Changing a minibinder against FlgN

The target is the flagellar protein FlgN from Bacillaceae.

Target sequence: MSIPTILTILEKMLTLHAYLYELTVRKEEIVKANKVEELQQITREEKQYTRAIVRLEKQRAELSEGKTVTELAEMSTPTEKQALLDLKAELTETIGNIQKQNELNQLLLEQSLQFVTMTLNTLNPQPSAVNYEKPANTKKSVSAPARSLFDSRA

Starting binder: MKKELIDLLKELLGEGDDDLEEAILDIADGVFDFIEAYENGDDDAYDEFDELMDEIEKLLKKANPKQRLALVILQMRGLDNFTAYDID

Predicted complex (target, then binder):
Amino acid sequence: MSIPTILTILEKMLTLHAYLYELTVRKEEIVKANKVEELQQITREEKQYTRAIVRLEKQRAELSEGKTVTELAEMSTPTEKQALLDLKAELTETIGNIQKQNELNQLLLEQSLQFVTMTLNTLNPQPSAVNYEKPANTKKSVSAPARSLFDSRA
Amino acid sequence: MKKELIDLLKELLGEGDDDLEEAILDIADGVFDFIEAYENGDDDAYDEFDELMDEIEKLLKKANPKQRLALVILQMRGLDNFTAYDID
């Protein structure tokens, strides 16, 4: 178990989480603008950051032999203990900020989903019994009305 | 939470007979299976999620706009799981 190596991993993790936080803030604006193509691209970026974070977390967990950052700090020199606890505090704060931003982004996406669904129902309402033999359930996801509403490539 | 998202996706995708819409609902189940496996400490959970993400990317190439939105929401729901933790 190498405390200096664990400190290096934690510093890299903090940097990656800071970039990930900035990405989640950018994602909010893309969601508000309803730009699905930009959402796809930023999600691909996000996947690369999460891949790197997971790899570092696996390395840290293996080197720590199942010990927490707090447990490692209690086994360390005073200088190492201070560095470990400072990184833990910064990571905890940054992870919390990411979680809050992700919760907002998910809410905005769910609202976008509800809006799209409501718009489809308004433009292609379920047929009334007066004029149609079958309720809207026929009509089909393969029906032209739904496709023409969303047929443009954005 | 799982039920709420699944219900919203079914409402968006609607009464369509589109095979892609069935695949999207299967992916939603896969995302929640991954979340459970990851929370239980399954060593292979990330590799399984990475394969699921690759499948989502294939479907995105042929998805219409509402299907793309559903797929991106599922990508984000799975990705958010990697930061739903305490460092300690």

All structures and binding effects here are computed predictions, not measurements.

In the binder's fourth helix, L69 grazes the target's V36, L113 and V116, and R77 grazes its Q106. Would you keep the L69M/R77K mutant or drop it?

Prediction: Keep it; binding improves, and this becomes the running best. The binder shifts, and M69 packs against the target's N34, V36 and L39, while K77 still only grazes Q106. Flexible methionine may fit this largely nonpolar patch better, though neither change is tested alone.

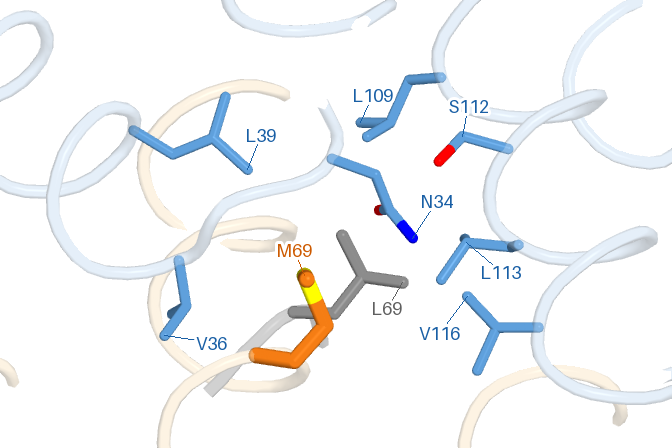
L69M near the target's V36, L39 and L113, with the old side chain gray, the new one orange and target residues blue. Dashes in these pictures mark polar contacts in a single prediction; only those that persist from model to model count as bonds in the text.

The binder's K10, in helix 1, has no lasting target contact, and its loop residue Y85 brushes the target's I95 and Q99. Does K10R/Y85H improve or spoil binding?

Prediction: It seems to do neither, so the running best stays. H85 gains a backbone hydrogen bond with the target's E57, while the binder's T83 loses one with the target's Q99, perhaps an even trade.

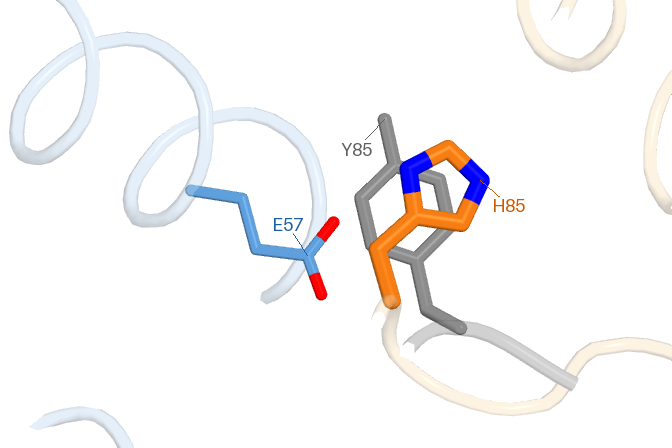
Y85H beside the target's E57.

In binder helix 4, M76 rests against the target's K27, L39 and L109, and F82 against its T50, I53 and V54. Is M76F/F82M a worse binder than the running best?

Prediction: Yes, it binds worse and is dropped. F76 keeps the same partners, but M82 holds only T50. The lost ring probably covered that nonpolar surface better, although the stiffer F76 may also contribute.

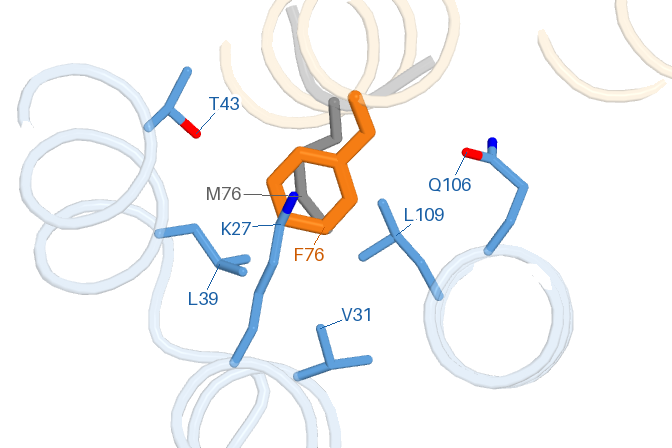
M76F among the target's K27, L39 and L109.

Also in helix 4, the binder's K66 has no stable partner, while R68 lies against the target's V36, forms a salt bridge with E37 and hydrogen-bonds to Q40. Would K66H/R68N outcompete the running best?

Prediction: No, it would plausibly lose. H66 reaches the target's V116 and L120, but N68 retains only V36. Asparagine, short and neutral, likely cannot replace arginine's polar contacts.

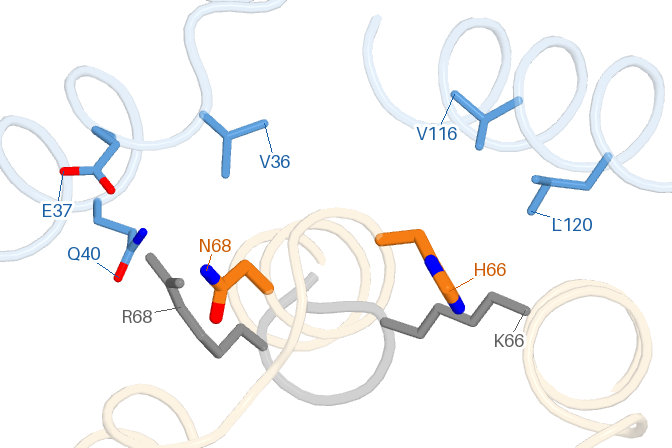
K66H and R68N with the target's V36, E37, Q40, V116 and L120.

The binder's E11, in helix 1, skims the target's T117 and A144, and M53, in helix 3, lies along the target's K47. Should E11D/M53K keep, gain or lose binding?

Prediction: It is likely to lose a great deal. D11 packs against T117 and K53 stays against K47. Placing one positive charge beside another is a possible cause, though the pose also moves.

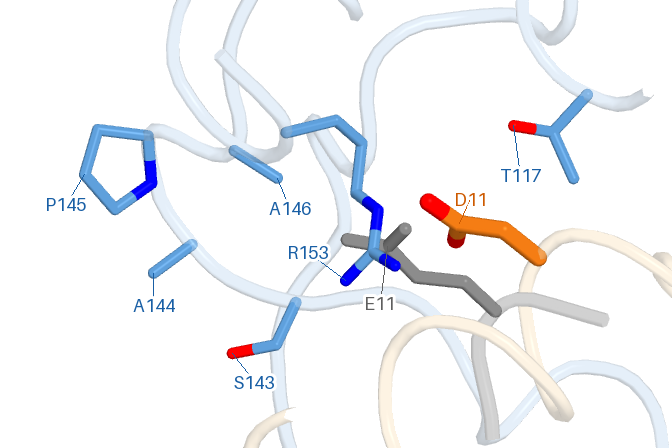
E11D near the target's T117 and A144.

The binder's loop residue E15 makes no regular contact, whereas V72, in helix 4, sits against the target's L39 and Q40. Would you keep or drop E15Q/V72K?

Prediction: Drop it; binding suffers badly. No reliable bound arrangement emerges, so there are no new contacts to read. A long, charged lysine probably cannot settle where a compact valine meets the target's L39.

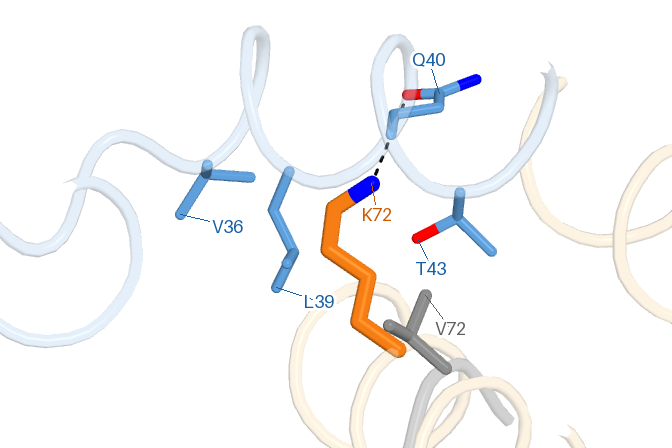
V72K with the target's V36, L39, Q40 and T43.

The binder's E11 and K77 lightly touch the target's T117 and Q106, respectively. Does E11R/K77F help or harm binding?

Prediction: Apparently neither, and it is not carried forward. R11 packs against T117, and F77 against the target's Q106, L109 and E110. Losses elsewhere, including the hydrogen bond from binder D80 to target Q106, may cancel the gains.

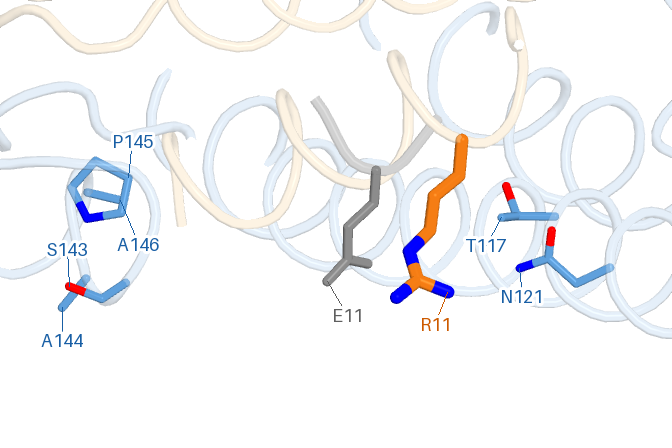
E11R near the target's T117, N121 and A144.

The binder's E57, in helix 3, forms a salt bridge with the target's R44, and I87, in the tail, rests on the target's L91. Does E57Q/I87L bind worse than the running best?

Prediction: Yes, far worse. Neutral Q57 only brushes R44. L87 keeps L91 and adds a backbone hydrogen bond with the target's V69, but the binder's D88 loses its bond to the backbone of target T70. Either the broken bridge or the rearranged tail could contribute.

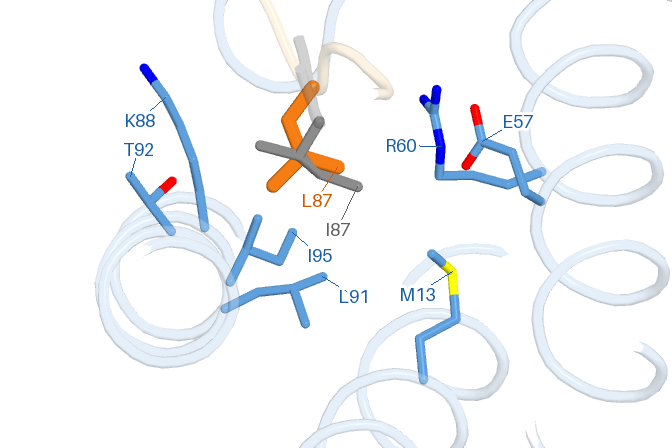
I87L near the target's K88, L91 and I95.

The binder's D47, in helix 3, pairs with the target's K58, while K77 grazes the target's Q106. Would D47L/K77R beat the running best?

Prediction: No, it would probably lose. L47 finds no lasting partner, and R77, the starting residue, still grazes Q106. The binder shifts, and its Y46 leaves the target's T50. The lost charge pair may matter, but so may restoring arginine.

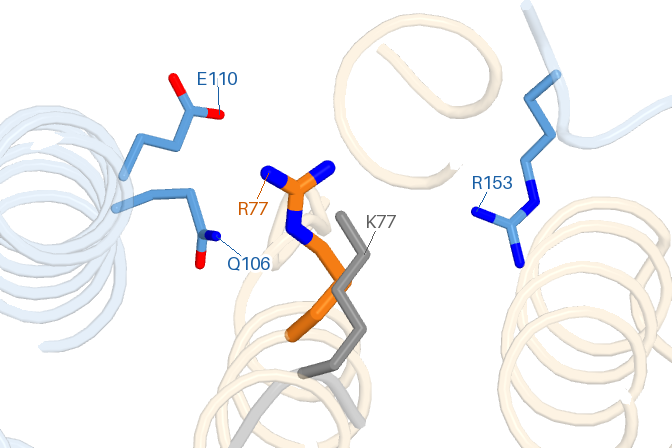
K77R near the target's Q106 and E110.

In binder helix 4, V72 contacts the target's L39 and Q40, and L79 its E46 and T50. Is V72L/L79F expected to keep, gain or lose binding?

Prediction: It is likely to lose heavily. F79 adds the target's T43 and K47, but L72 loses L39, and the binder's M69 comes away from the target's V36 and L39. The larger side chains may prop the helix off the target.

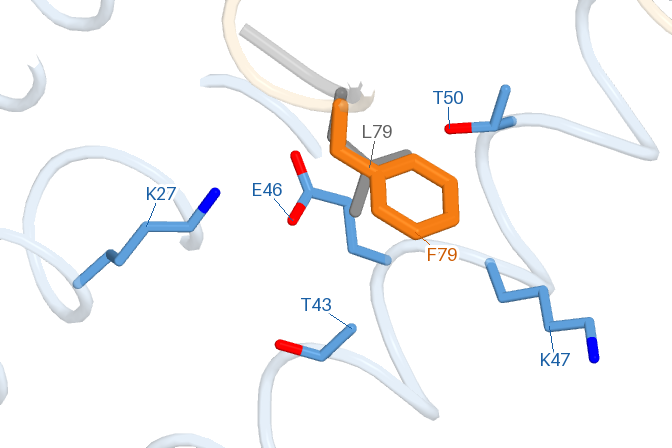
L79F among the target's T43, E46, K47 and T50.

In binder helix 3, Y46 hydrogen-bonds to the target's T50 and covers R51 and V54, while E57 pairs with the target's R44. Would you keep or drop Y46L/E57M?

Prediction: Either way; binding doesn't shift, and the running best stands. Both new residues make only glancing contacts, while the binder's M69 gains the target's S112 and L113. The R44 salt bridge thus looks dispensable here, so its loss alone may not explain E57Q/I87L.

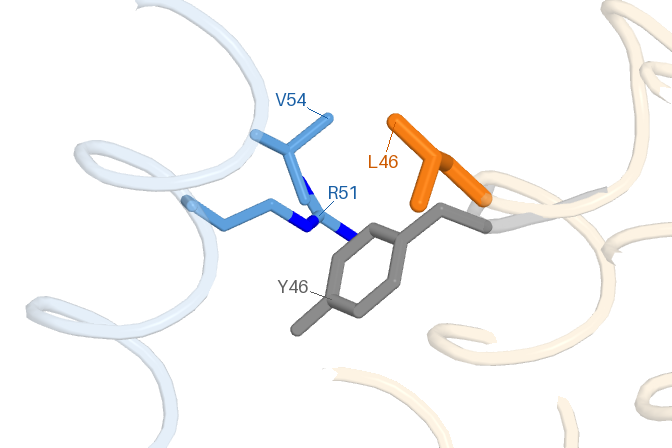
Y46L near the target's R51 and V54, with the old binder laid onto the new pose.

Neither the binder's L5, in helix 1, nor its K66 holds a consistent target contact. Does L5M/K66L improve or spoil binding?

Prediction: It tends to spoil it. M5 reaches the target's E110 and L66 its L113, but the binder's L8 loses L113 and its F82 loses the target's I53. The new contacts may pull the binder out of a better position.

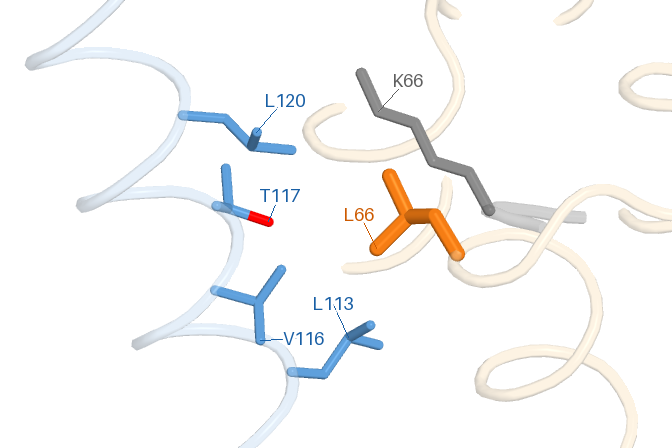
K66L near the target's L113, V116 and L120.

In binder helix 4, I73 lies against the target's L109 and L113, and L79 against its E46 and T50. Is I73A/L79V a worse binder than the running best?

Prediction: No, it binds better and becomes the running best. A73 keeps both leucines, V79 meets the target's T43, E46 and K47, and the binder's L9 gains target L113. Smaller side chains may let the helix settle closer, though neither change is isolated. The gain comes even though the binder's D47 and D54 lose their salt bridges.

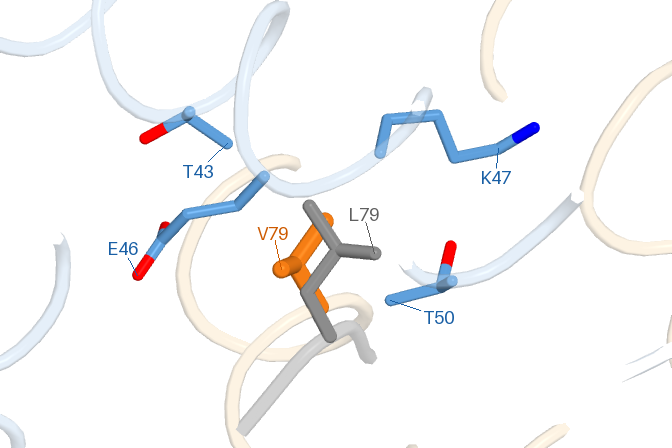
L79V among the target's T43, E46, K47 and T50.

In binder helix 3, D50 forms salt bridges with the target's K47 and R51, and M53 leans on that same lysine. Would D50E/M53Y outcompete the running best?

Prediction: Plausibly not; they look evenly matched, so nothing is adopted. E50 preserves both bridges and Y53 still leans on K47. This basic patch seems to accept either acid.

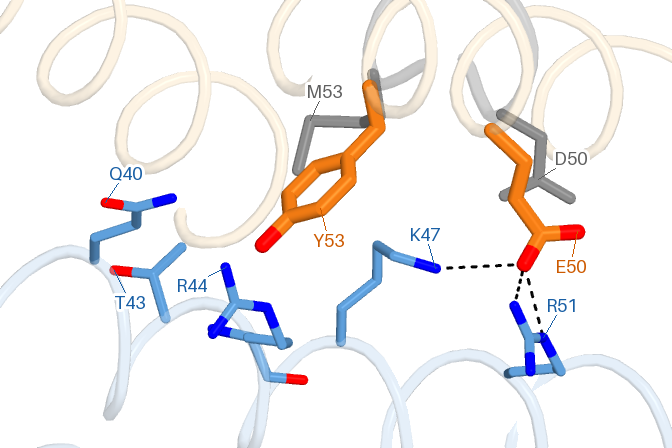
D50E and M53Y with the target's R44, K47 and R51.

The binder's E48, in helix 3, and N64, in the following loop, have no stable contact with the target. Should E48K/N64D keep, gain or lose binding?

Prediction: It is likely to lose binding. Neither new residue engages the target, and the contacts do not explain the decline.

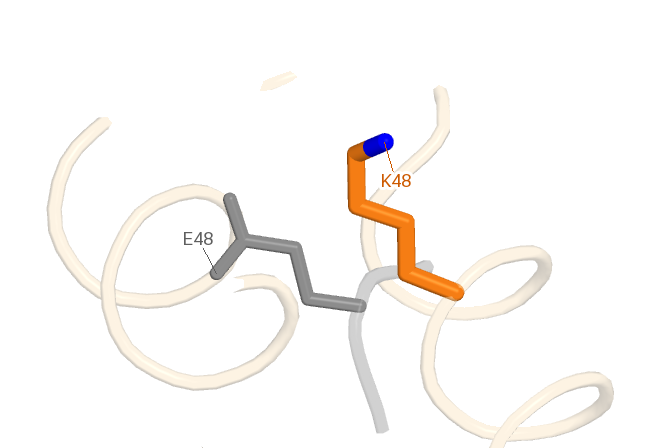
E48K, with no target residue close enough to draw.

The binder's L12, in helix 1, brushes the target's L113 and V116. Its D80, in helix 4, pairs with the target's K27 and hydrogen-bonds to N102 and Q106, but sits near the like-charged E46. Would you keep or drop L12Y/D80N?

Prediction: Drop it; binding suffers. Y12 packs against L113 and V116, while N80 keeps the Q106 bond but loses the K27 bridge and the backbone bond with N102. Those may be worth more than relief from E46, although the bulky tyrosine could also cost something.

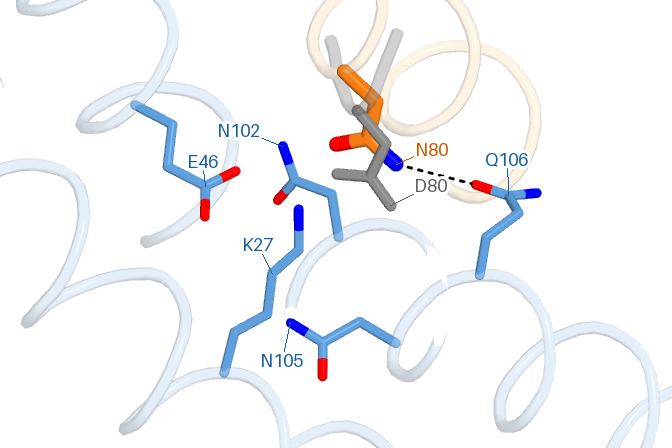
D80N among the target's K27, E46, N102 and Q106.

The binder's M53 rests on the target's K47, and A84, in the tail, skims the target's Q99. Does M53Y/A84P help or harm binding?

Prediction: It seems to do neither, leaving the running best in place. Y53 and P84 keep the same contacts, suggesting room for a ring beside K47 and tolerance for a stiffer tail.

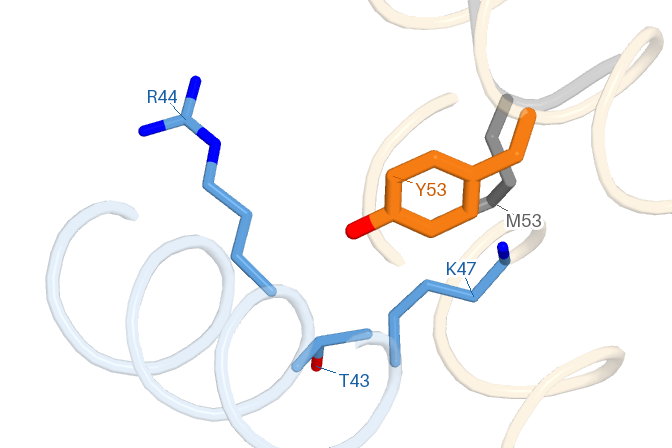
M53Y near the target's T43, R44 and K47.

The binder's L5 now grazes the target's L113, and D50 bridges to the target's K47 and R51. Does L5F/D50E bind worse than the running best?

Prediction: No, about the same, and it is set aside. F5 packs against the target's L109 and L113, and E50 keeps both bridges. The binder's Y46 loses hydrogen bonds to the target's K47 and T50, possibly offsetting the extra packing.

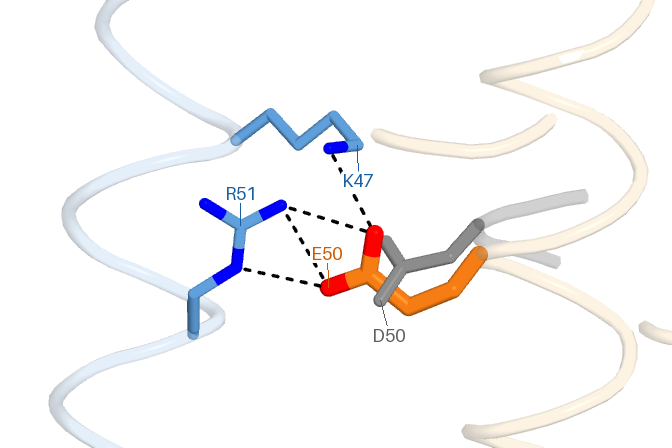
D50E beside the target's K47 and R51.

The best design overall carries L69M/I73A/R77K/L79V and is predicted to bind far better than the starting binder, in a confidently modelled complex.

Final binder: MKKELIDLLKELLGEGDDDLEEAILDIADGVFDFIEAYENGDDDAYDEFDELMDEIEKLLKKANPKQRMALVALQMKGVDNFTAYDID

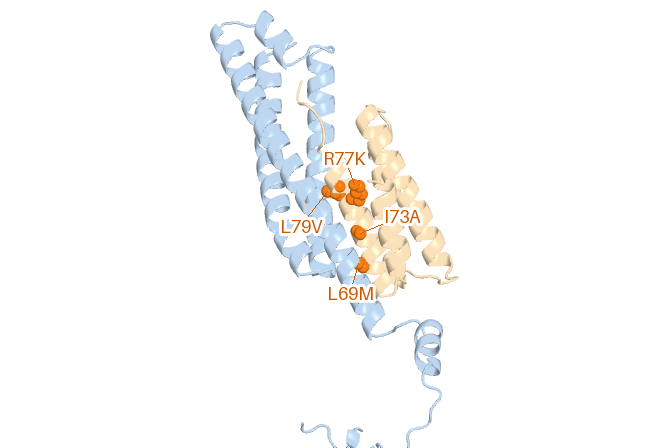
The final complex, with the target pale blue, the binder pale orange and side chains that differ from the start as orange spheres.

Against FlgN, the predictions favor a closely fitted, mostly nonpolar face on binder helix 4. Methionines at 69 and 76 and valine at 72 cover the target's V31, V36, L39, L109 and L113. Small residues at 73 and 79 work well together, and phenylalanine at 82 spans the target's T50, I53 and V54. Around this core, the favored design has acids at binder position 50, for the target's K47 and R51, and at 80, for its K27. It keeps R68 beside target V36, L8 and L9 on target L113, and I87 on target L91.

The predictions argue against bulk or charge at binder position 72, phenylalanine at 79, lysine at 53 and replacing K66, while tolerating tyrosine at 53 and either acid at 50. Since every change comes paired, these single-position lessons remain inferences. Extra contacts alone are a poor guide: the favored side chains are those that appear to let helix 4 sit snugly on the target.